# Side-chain changes in a minibinder against a Roadblock/LAMTOR2 protein

Our target was a Roadblock/LAMTOR2 domain-containing protein from Verrucomicrobiales.

Target sequence: MGQVRDTAQKLYESNSLLGFAITSLEGEMVHNESFFSDEAAGQVIATMVGCVEQLAASGRTVKRLSVEMDDVIVIYTHITDRDRHGMFILSRSCPLDAAADAIAELAA

Starting binder: SLPERIAGLRRFVEGARSIQSAKDAFYGFVMQVSKDLVRRAMSLERAGAPQGEVDAAEQAVADFRASMRELHPVLQARVKALS

Backbone model:
Amino acid sequence: MGQVRDTAQKLYESNSLLGFAITSLEGEMVHNESFFSDEAAGQVIATMVGCVEQLAASGRTVKRLSVEMDDVIVIYTHITDRDRHGMFILSRSCPLDAAADAIAELAA
Amino acid sequence: SLPERIAGLRRFVEGARSIQSAKDAFYGFVMQVSKDLVRRAMSLERAGAPQGEVDAAEQAVADFRASMRELHPVLQARVKALS
């Protein structure tokens, strides 16, 4: 949680983050700090992972995956620490490129 | 108090007459409270506060999120009713 907690704090402080959730690679909920239920957050993460993997199978590397849902933006990232999946829920009014860059550091 | 503020948000969302005002209230509340609670938890940890105090502040984050998970369907229902 340390590196993820630091990223989340940066995003909360910049009025960007509404919540986040983390699953194992197998889809088991690790941490749910969102307003989605565990089931709903897991389904969103699995869907975004499926999209990334399907494109990768066709030879296309996804650099950034964001989905606009209702009045929020959801960004998926791989989290290198302990090899996990992360979903970040952002305000539509946030500085998206800066938020996405901060989140992408978790995949480095 | 936070429980009273959450109850107030619930009543506001249930009675909102516009979709935008219901959404603004819900998302604004989520962001503002999360920012405050996480800032407090991180501040205590950085200051080397007793672990019990840090754990309590982290639990407050978790409890708030559980409350918001219960309230999110209320927002969805009101948005549907106003659609």
């Amino acid at each position: 949680m340390g590196q993820v907690r630091d990223t989340a704090q940066k995003l909360y402080e910049s009025n960007s983050l509404l919540g986040f959730a983390i699953t194992s690679l197998e889809g088991e909920m690790v941490h749910n700090e969102s307003f989605f239920s565990d089931e709903a957050a897991g389904q969103v993460i699995a869907t975004m992972v499926g999209c990334v993997e399907q494109l990768a199978a066709s030879g296309r590397t996804v650099k950034r995956l964001s989905v606009e849902m209702d009045d929020v933006i959801v960004i998926y990232t791989h989290i290198t620490d302990r090899d996990r999946h992360g979903m970040f829920i952002l305000s539509r009014s946030c500085p998206l490129d800066a938020a996405a860059d901060a989140i992408a550091e978790l995949a480095a | 108090s936070l429980p009273e503020r959450i109850a107030g948000l619930r009543r506001f969302v249930e009675g909102a007459r516009s979709i935008q005002s219901a959404k603004d209230a819900f998302y604004g509340f989520v962001m503002q409270v999360s920012k405050d609670l996480v800032r407090r938890a991180m501040s205590l940890e950085r200051a080397g506060a007793p672990q019990g105090e840090v754990d309590a502040a982290e639990q407050a984050v978790a409890d708030f999120r559980a409350s918001m998970r219960e309230l999110h369907p209320v927002l969805q229902a009101r948005v549907k009713a106003l659609s």

All structures and binding effects here are computed estimates that only experiments could confirm.

## Glutamine in place of Met31

With glutamine in place of Met31, the binder's predicted hold on the target was about the same. From the binder's second helix, methionine had rested against the target's Asn15 and Leu18. Glutamine, similar in length, kept that packing and added a hydrogen bond to the Asn15 backbone, with no evident gain. The starting design remained our reference, the one to beat.

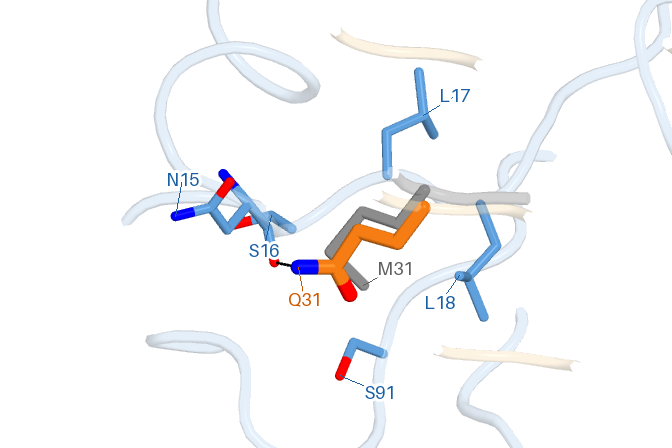
Glutamine in place of Met31, with the old side chain gray, the new one orange, and target residues, including Asn15 and Leu18, blue. Here and below, any dashes link polar atoms that lie close in one sampled model; the description keeps to bonds found in a majority of the models.

## Glutamate in place of Gln20, alanine in place of Met31

Our model suggested that glutamate in place of Gln20, together with alanine in place of Met31, greatly hindered recognition of the target. Position 20 lost its faint contact with the target's Asp71, while alanine only grazed the target's Leu17 and Leu18. The binder's Phe26 also left the target's Phe35. Charge repulsion and lost packing are both plausible causes, but this mutant could not separate them. We kept neither change.

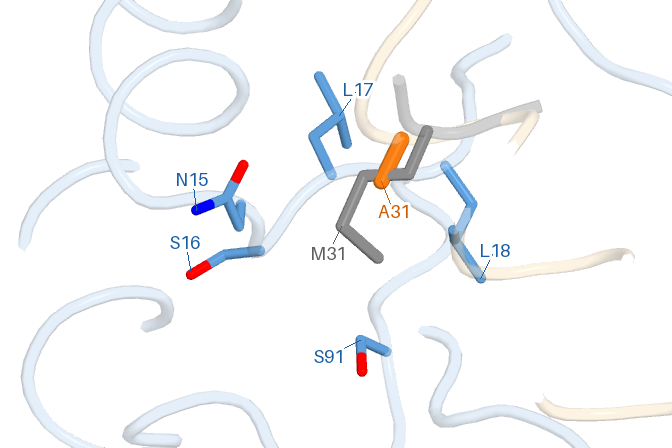
Alanine in place of Met31, with the target's Asn15, Leu17 and Leu18.

## Valine in place of Lys35

Carrying valine in place of Lys35, the modelled complex appeared far less stable than the reference. From helix 2, lysine had lain against the target's Tyr12 and Glu13 and hydrogen-bonded to Asn15. Valine merely brushed Tyr12, probably lacking both the reach and the polar tip. Although the binder's Tyr27 gained a hydrogen bond, its Glu58 lost a salt bridge to the target's Arg5. Lysine stayed.

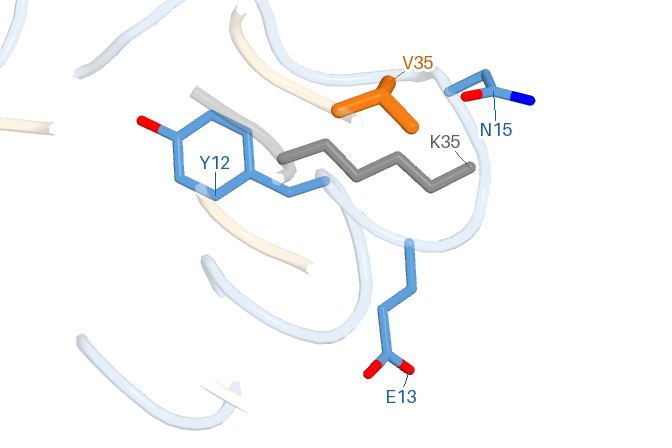
Valine in place of Lys35, with the target's Tyr12, Glu13 and Asn15.

## Arginine in place of Lys23

With arginine in place of Lys23, the predicted hold tightened. Lysine, early in helix 2, had formed a salt bridge with Asp71 in a target loop. Arginine engaged both Asp70 and Asp71, and the binder's Tyr27 gained a hydrogen bond to Asp71. Arginine's broad, positively charged tip likely suited these neighboring acids. This mutant became the reference.

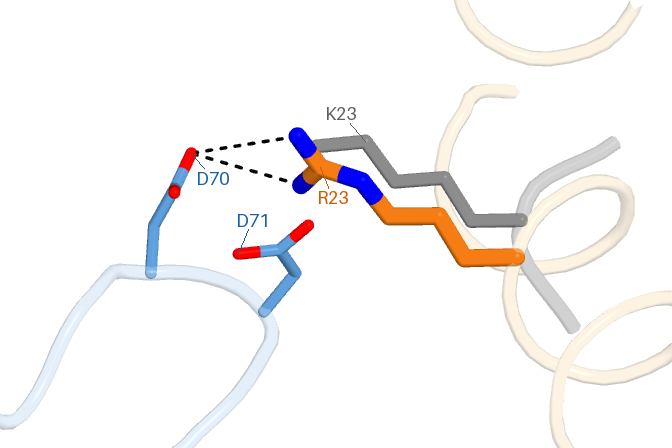
Arginine in place of Lys23, with the target's Asp70 and Asp71.

## Alanine in place of Ser34

The model suggested that alanine in place of the binder's Ser34 hindered recognition. Both side chains sat against the target's Tyr12, so the contacts did not explain the loss. We retained serine.

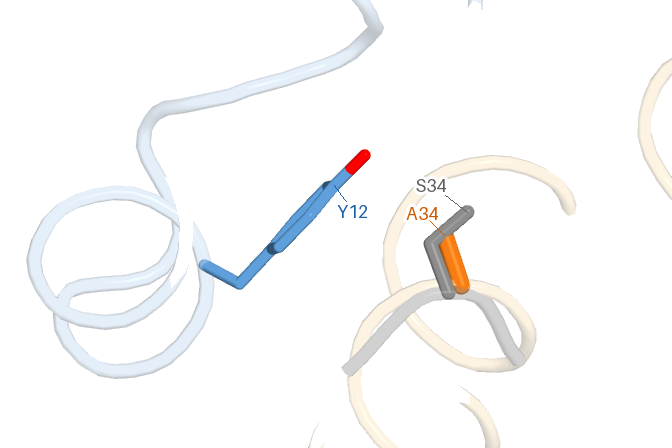
Alanine in place of the binder's Ser34, with the target's Tyr12.

## Lysine in place of Met31

Carrying lysine in place of Met31, the predicted complex looked much less stable than the reference. Methionine had nestled along the target loop from Asn15 to Leu18. Lysine found no lasting contact, and the binder docked differently. Since glutamine had been tolerated, we could infer that this spot accepted polarity more readily than a positive charge. Methionine stayed.

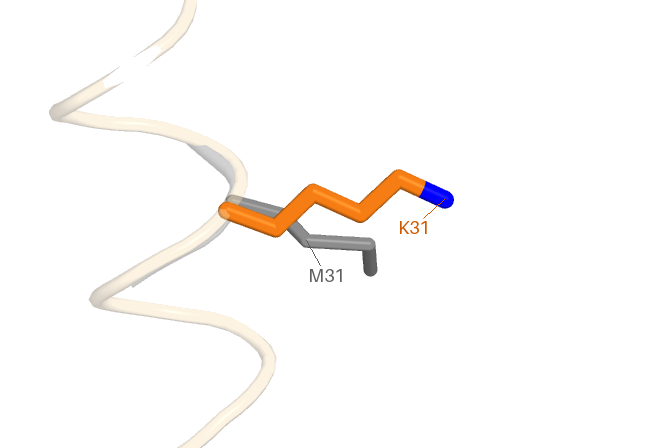
Lysine in place of Met31, with the old binder laid onto the new pose and no target residue near enough to draw.

## Threonine in place of Ser43

With threonine in place of Ser43, the computed hold was essentially unchanged. Neither residue at this helix 2 position consistently touched the target, so the extra methyl group presumably had little to act on. The reference stood.

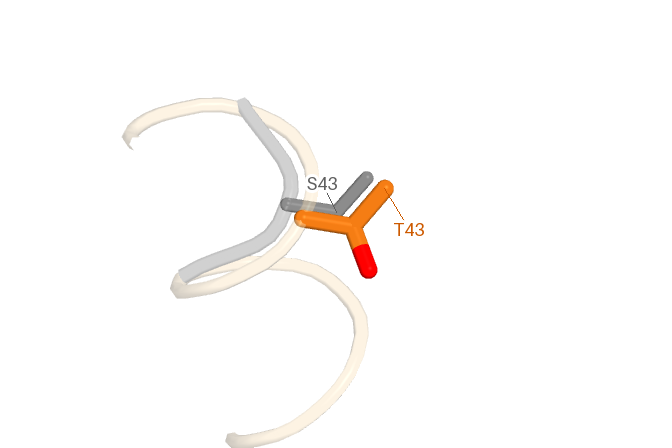
Threonine in place of Ser43, with no target residue near enough to draw.

## Alanine in place of Val38

Our model indicated that alanine in place of Val38 severely impaired recognition. Valine, on helix 2, had fitted against Gln9 and Tyr12 of a target helix. Alanine reached only Tyr12, and the binder's Arg23 lost its salt bridge to the target's Asp71. Removing valine's branches probably left a gap between the helices. We kept valine.

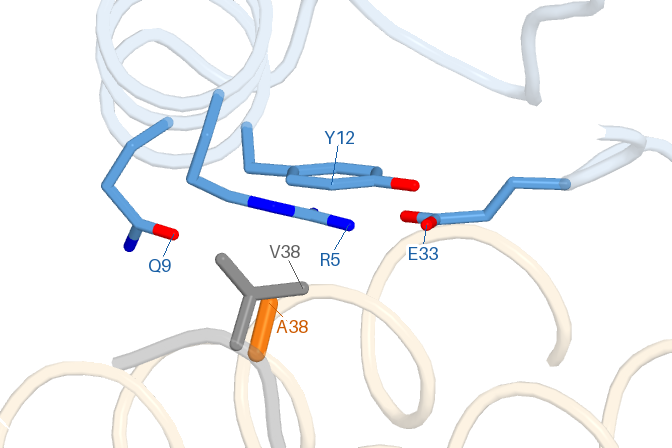
Alanine in place of Val38, with target residues including Gln9 and Tyr12.

## Tyrosine in place of Val30

Carrying tyrosine in place of Val30, the modelled complex appeared far less stable than the reference. Valine, in mid-helix 2, had touched the target's Leu18. Tyrosine added a hydrogen bond to that residue's backbone and reached the target's Phe35. Elsewhere, the binder's Arg65 gained a salt bridge, but its Arg23, Phe26 and Lys35 all lost interactions. The rigid ring may have won its contacts by displacing its neighbors, and we dropped it.

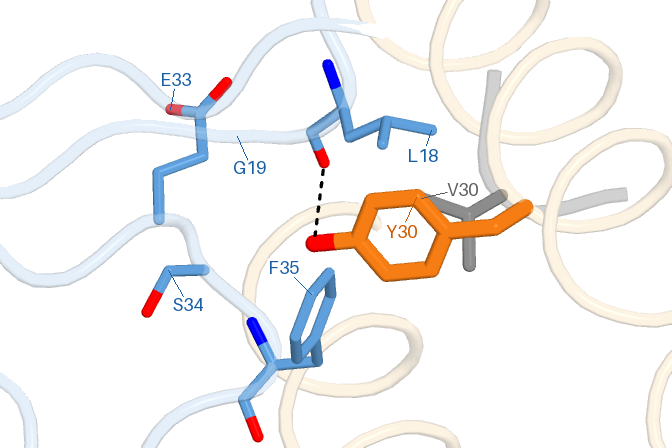
Tyrosine in place of Val30, with target residues including Leu18 and Phe35.

## Glutamine in place of Lys35, tyrosine in place of Arg46

With glutamine in place of Lys35 and tyrosine in place of Arg46, the predicted hold loosened sharply. Glutamine traded lysine's contacts for a hydrogen bond to the backbone of the target's Tyr12. Tyrosine, late in helix 2, lost arginine's hydrogen bond to the target's Gln9. The binder's Arg23 and Arg65 lost polar contacts too. The earlier valine mutant made losing Lys35 a suspect, without settling the matter. Neither change went forward.

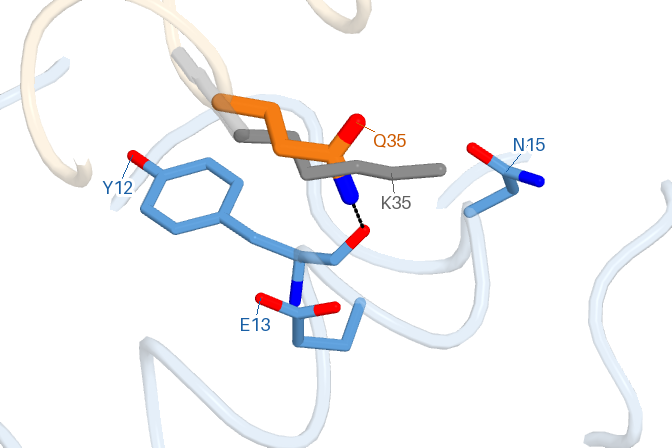
Glutamine in place of Lys35, with the target's Tyr12, Glu13 and Asn15.

## Arginine in place of Tyr27

The model suggested that arginine in place of Tyr27 strongly hindered recognition. From helix 2, tyrosine had covered the target's Leu18, Phe35, Asp71 and Val72 while hydrogen-bonding to Asp71. Arginine still touched Leu18 and Asp71, bonding to the latter's backbone, but abandoned Phe35 and Val72. This largely hydrophobic patch seemed to prefer a ring to a charged chain. Tyrosine stayed.

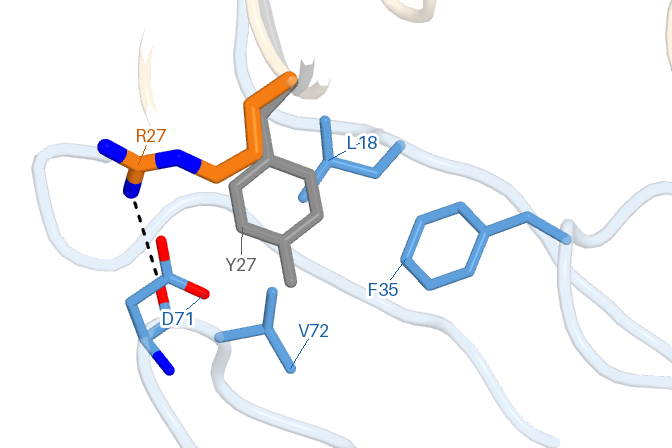
Arginine in place of Tyr27, with the target's Leu18, Phe35, Asp71 and Val72.

## Glutamine in place of Arg46

Carrying glutamine in place of Arg46, the computed complex appeared about as stable as the reference. The hydrogen bond to the target's Gln9 vanished and nothing replaced it. That bond apparently contributed little, perhaps because water can satisfy such groups at an interface's edge. We left the reference as it was.

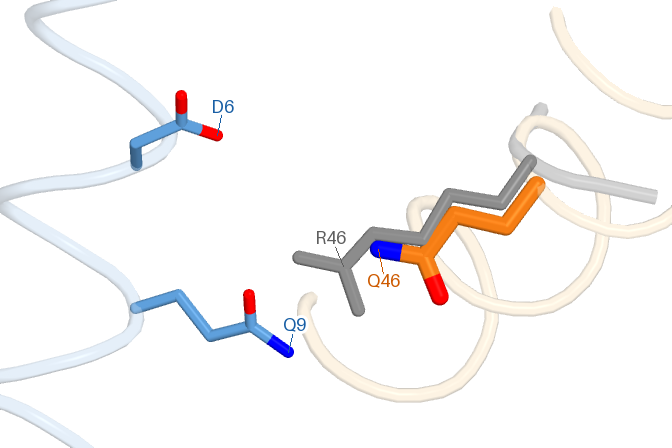
Glutamine in place of Arg46, with the target's Asp6 and Gln9.

## Histidine in place of Arg39

With histidine in place of Arg39, the predicted hold became much looser. Arginine, on helix 2, had made a salt bridge with the target's Glu13. Histidine, shorter and mostly uncharged, only skimmed the target's Gln9 and Glu13, and the binder's Arg23 lost its bridge to Asp71. Reach and charge both seemed to matter, and we kept arginine.

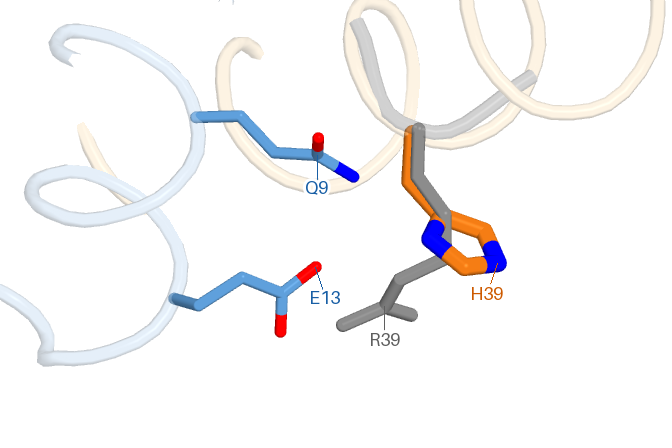
Histidine in place of Arg39, with the target's Gln9 and Glu13.

## Valine in place of Tyr27, isoleucine in place of His72

Our model suggested that valine in place of Tyr27, with isoleucine in place of His72, badly hindered recognition. Both original rings had touched the target's Phe35, and histidine, from helix 3, also met Phe36. The mutant could not be placed reliably on the target, so we could neither describe new contacts nor apportion blame. Both changes were discarded.

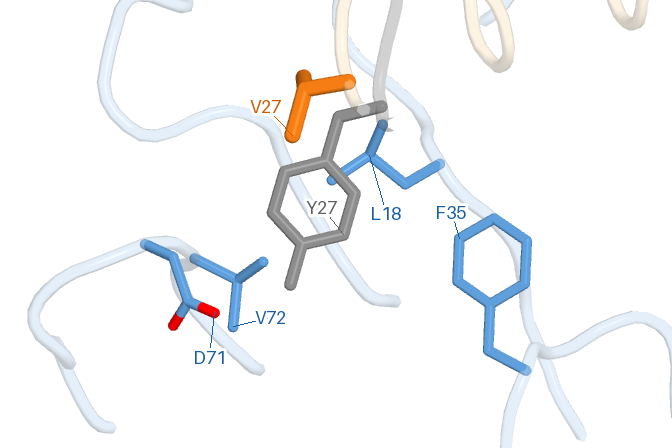
Valine in place of Tyr27, with the target's Leu18, Phe35, Asp71 and Val72.

## Methionine in place of Val30

Carrying methionine in place of Val30, the modelled complex looked about as stable as the reference. Methionine kept the contact with the target's Leu18 and extended to Phe35. Unlike tyrosine, its flexible chain could presumably bend to fit, but the added packing brought no clear benefit. Valine stayed.

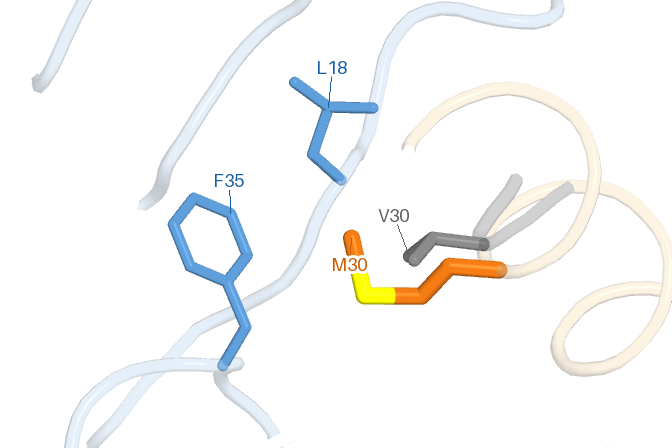
Methionine in place of Val30, with the target's Leu18 and Phe35.

## Isoleucine in place of Val61

With isoleucine in place of Val61, the predicted hold tightened. Both residues reached from helix 3 to Glu33 on a target strand, and the binder's Arg65 now also touched the target's Ser34. The extra carbon may have filled the space more snugly, though the contacts gave little evidence. This mutant became the reference.

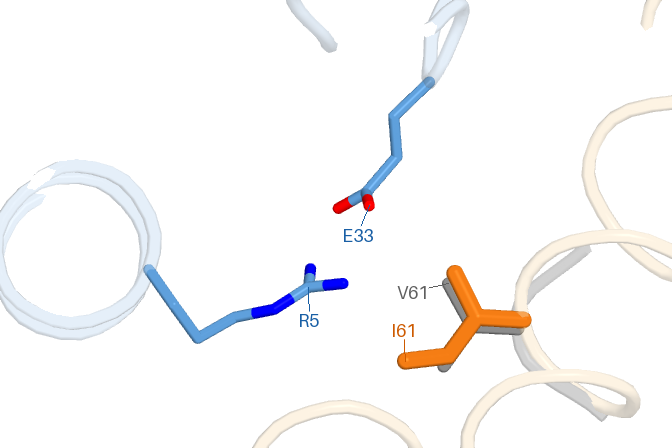
Isoleucine in place of Val61, with the target's Arg5 and Glu33.

## Tyrosine in place of Arg65 and of His72

The model suggested that tyrosine in place of both Arg65 and His72, on helix 3, enhanced recognition. Tyr65 preserved arginine's hydrogen bonds to the target's Tyr12 and Leu18 backbone, but not that to the Glu33 backbone. It still lay against the target's Glu33 and Ser34 and newly covered Gly19. Tyr72, like histidine, leaned on the target's Phe35 and Phe36. The binder's Met31 also reached the target's Ser91, while Met42 and Arg46 lost touch with its Asp6. Broader aromatic packing may have helped, but neither change was tested alone. We kept both.

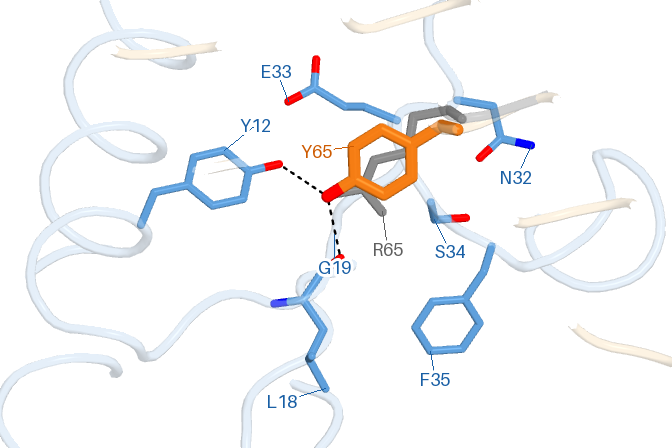
Tyrosine in place of Arg65, with target residues including Tyr12, Leu18, Gly19 and Glu33.

## What this target wanted from a binder

The best design carried Arg23, Ile61, Tyr65 and Tyr72, and was predicted to bind far better than the starting one.

Final binder: SLPERIAGLRRFVEGARSIQSARDAFYGFVMQVSKDLVRRAMSLERAGAPQGEVDAAEQAIADFYASMRELYPVLQARVKALS

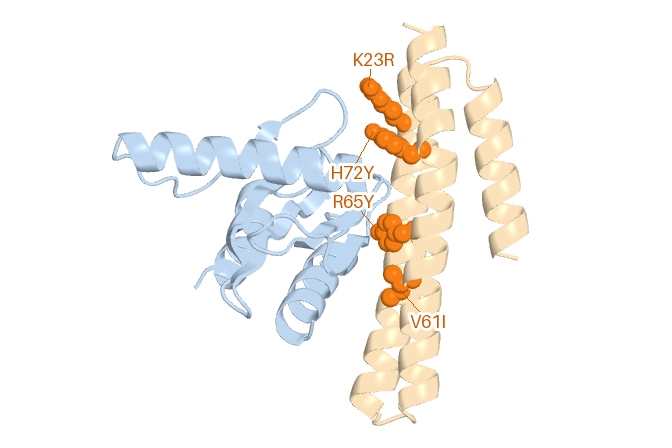
The final complex, with the target pale blue, the binder pale orange and the changed side chains as orange spheres.

On the binder's helix 2, the predictions favored long, positive side chains near the target's acids: Arg23 at Asp70 and Asp71, and Lys35 and Arg39 around Glu13. Against the target's Leu18, they favored aromatic Tyr27, valine or methionine at 30, and a long, uncharged residue at 31. Against its Tyr12, they preferred the binder's Ser34 and Val38 to alanine.

On helix 3, they favored isoleucine at 61 beside the target's Glu33 and, as a pair, tyrosines at 65 and 72, the former keeping key hydrogen bonds and the latter meeting the target's Phe35 and Phe36. The binder's Phe26, Met42, Glu58 and Arg69 also made contacts but were never varied, while positions 43 and 46 each tolerated a modest change.

The predictions argued against shortening the binder's side chains at 35, 38 or 39, putting a positive charge at 27 or 31, or forcing a bulky ring into position 30, where new contacts came at the expense of existing ones.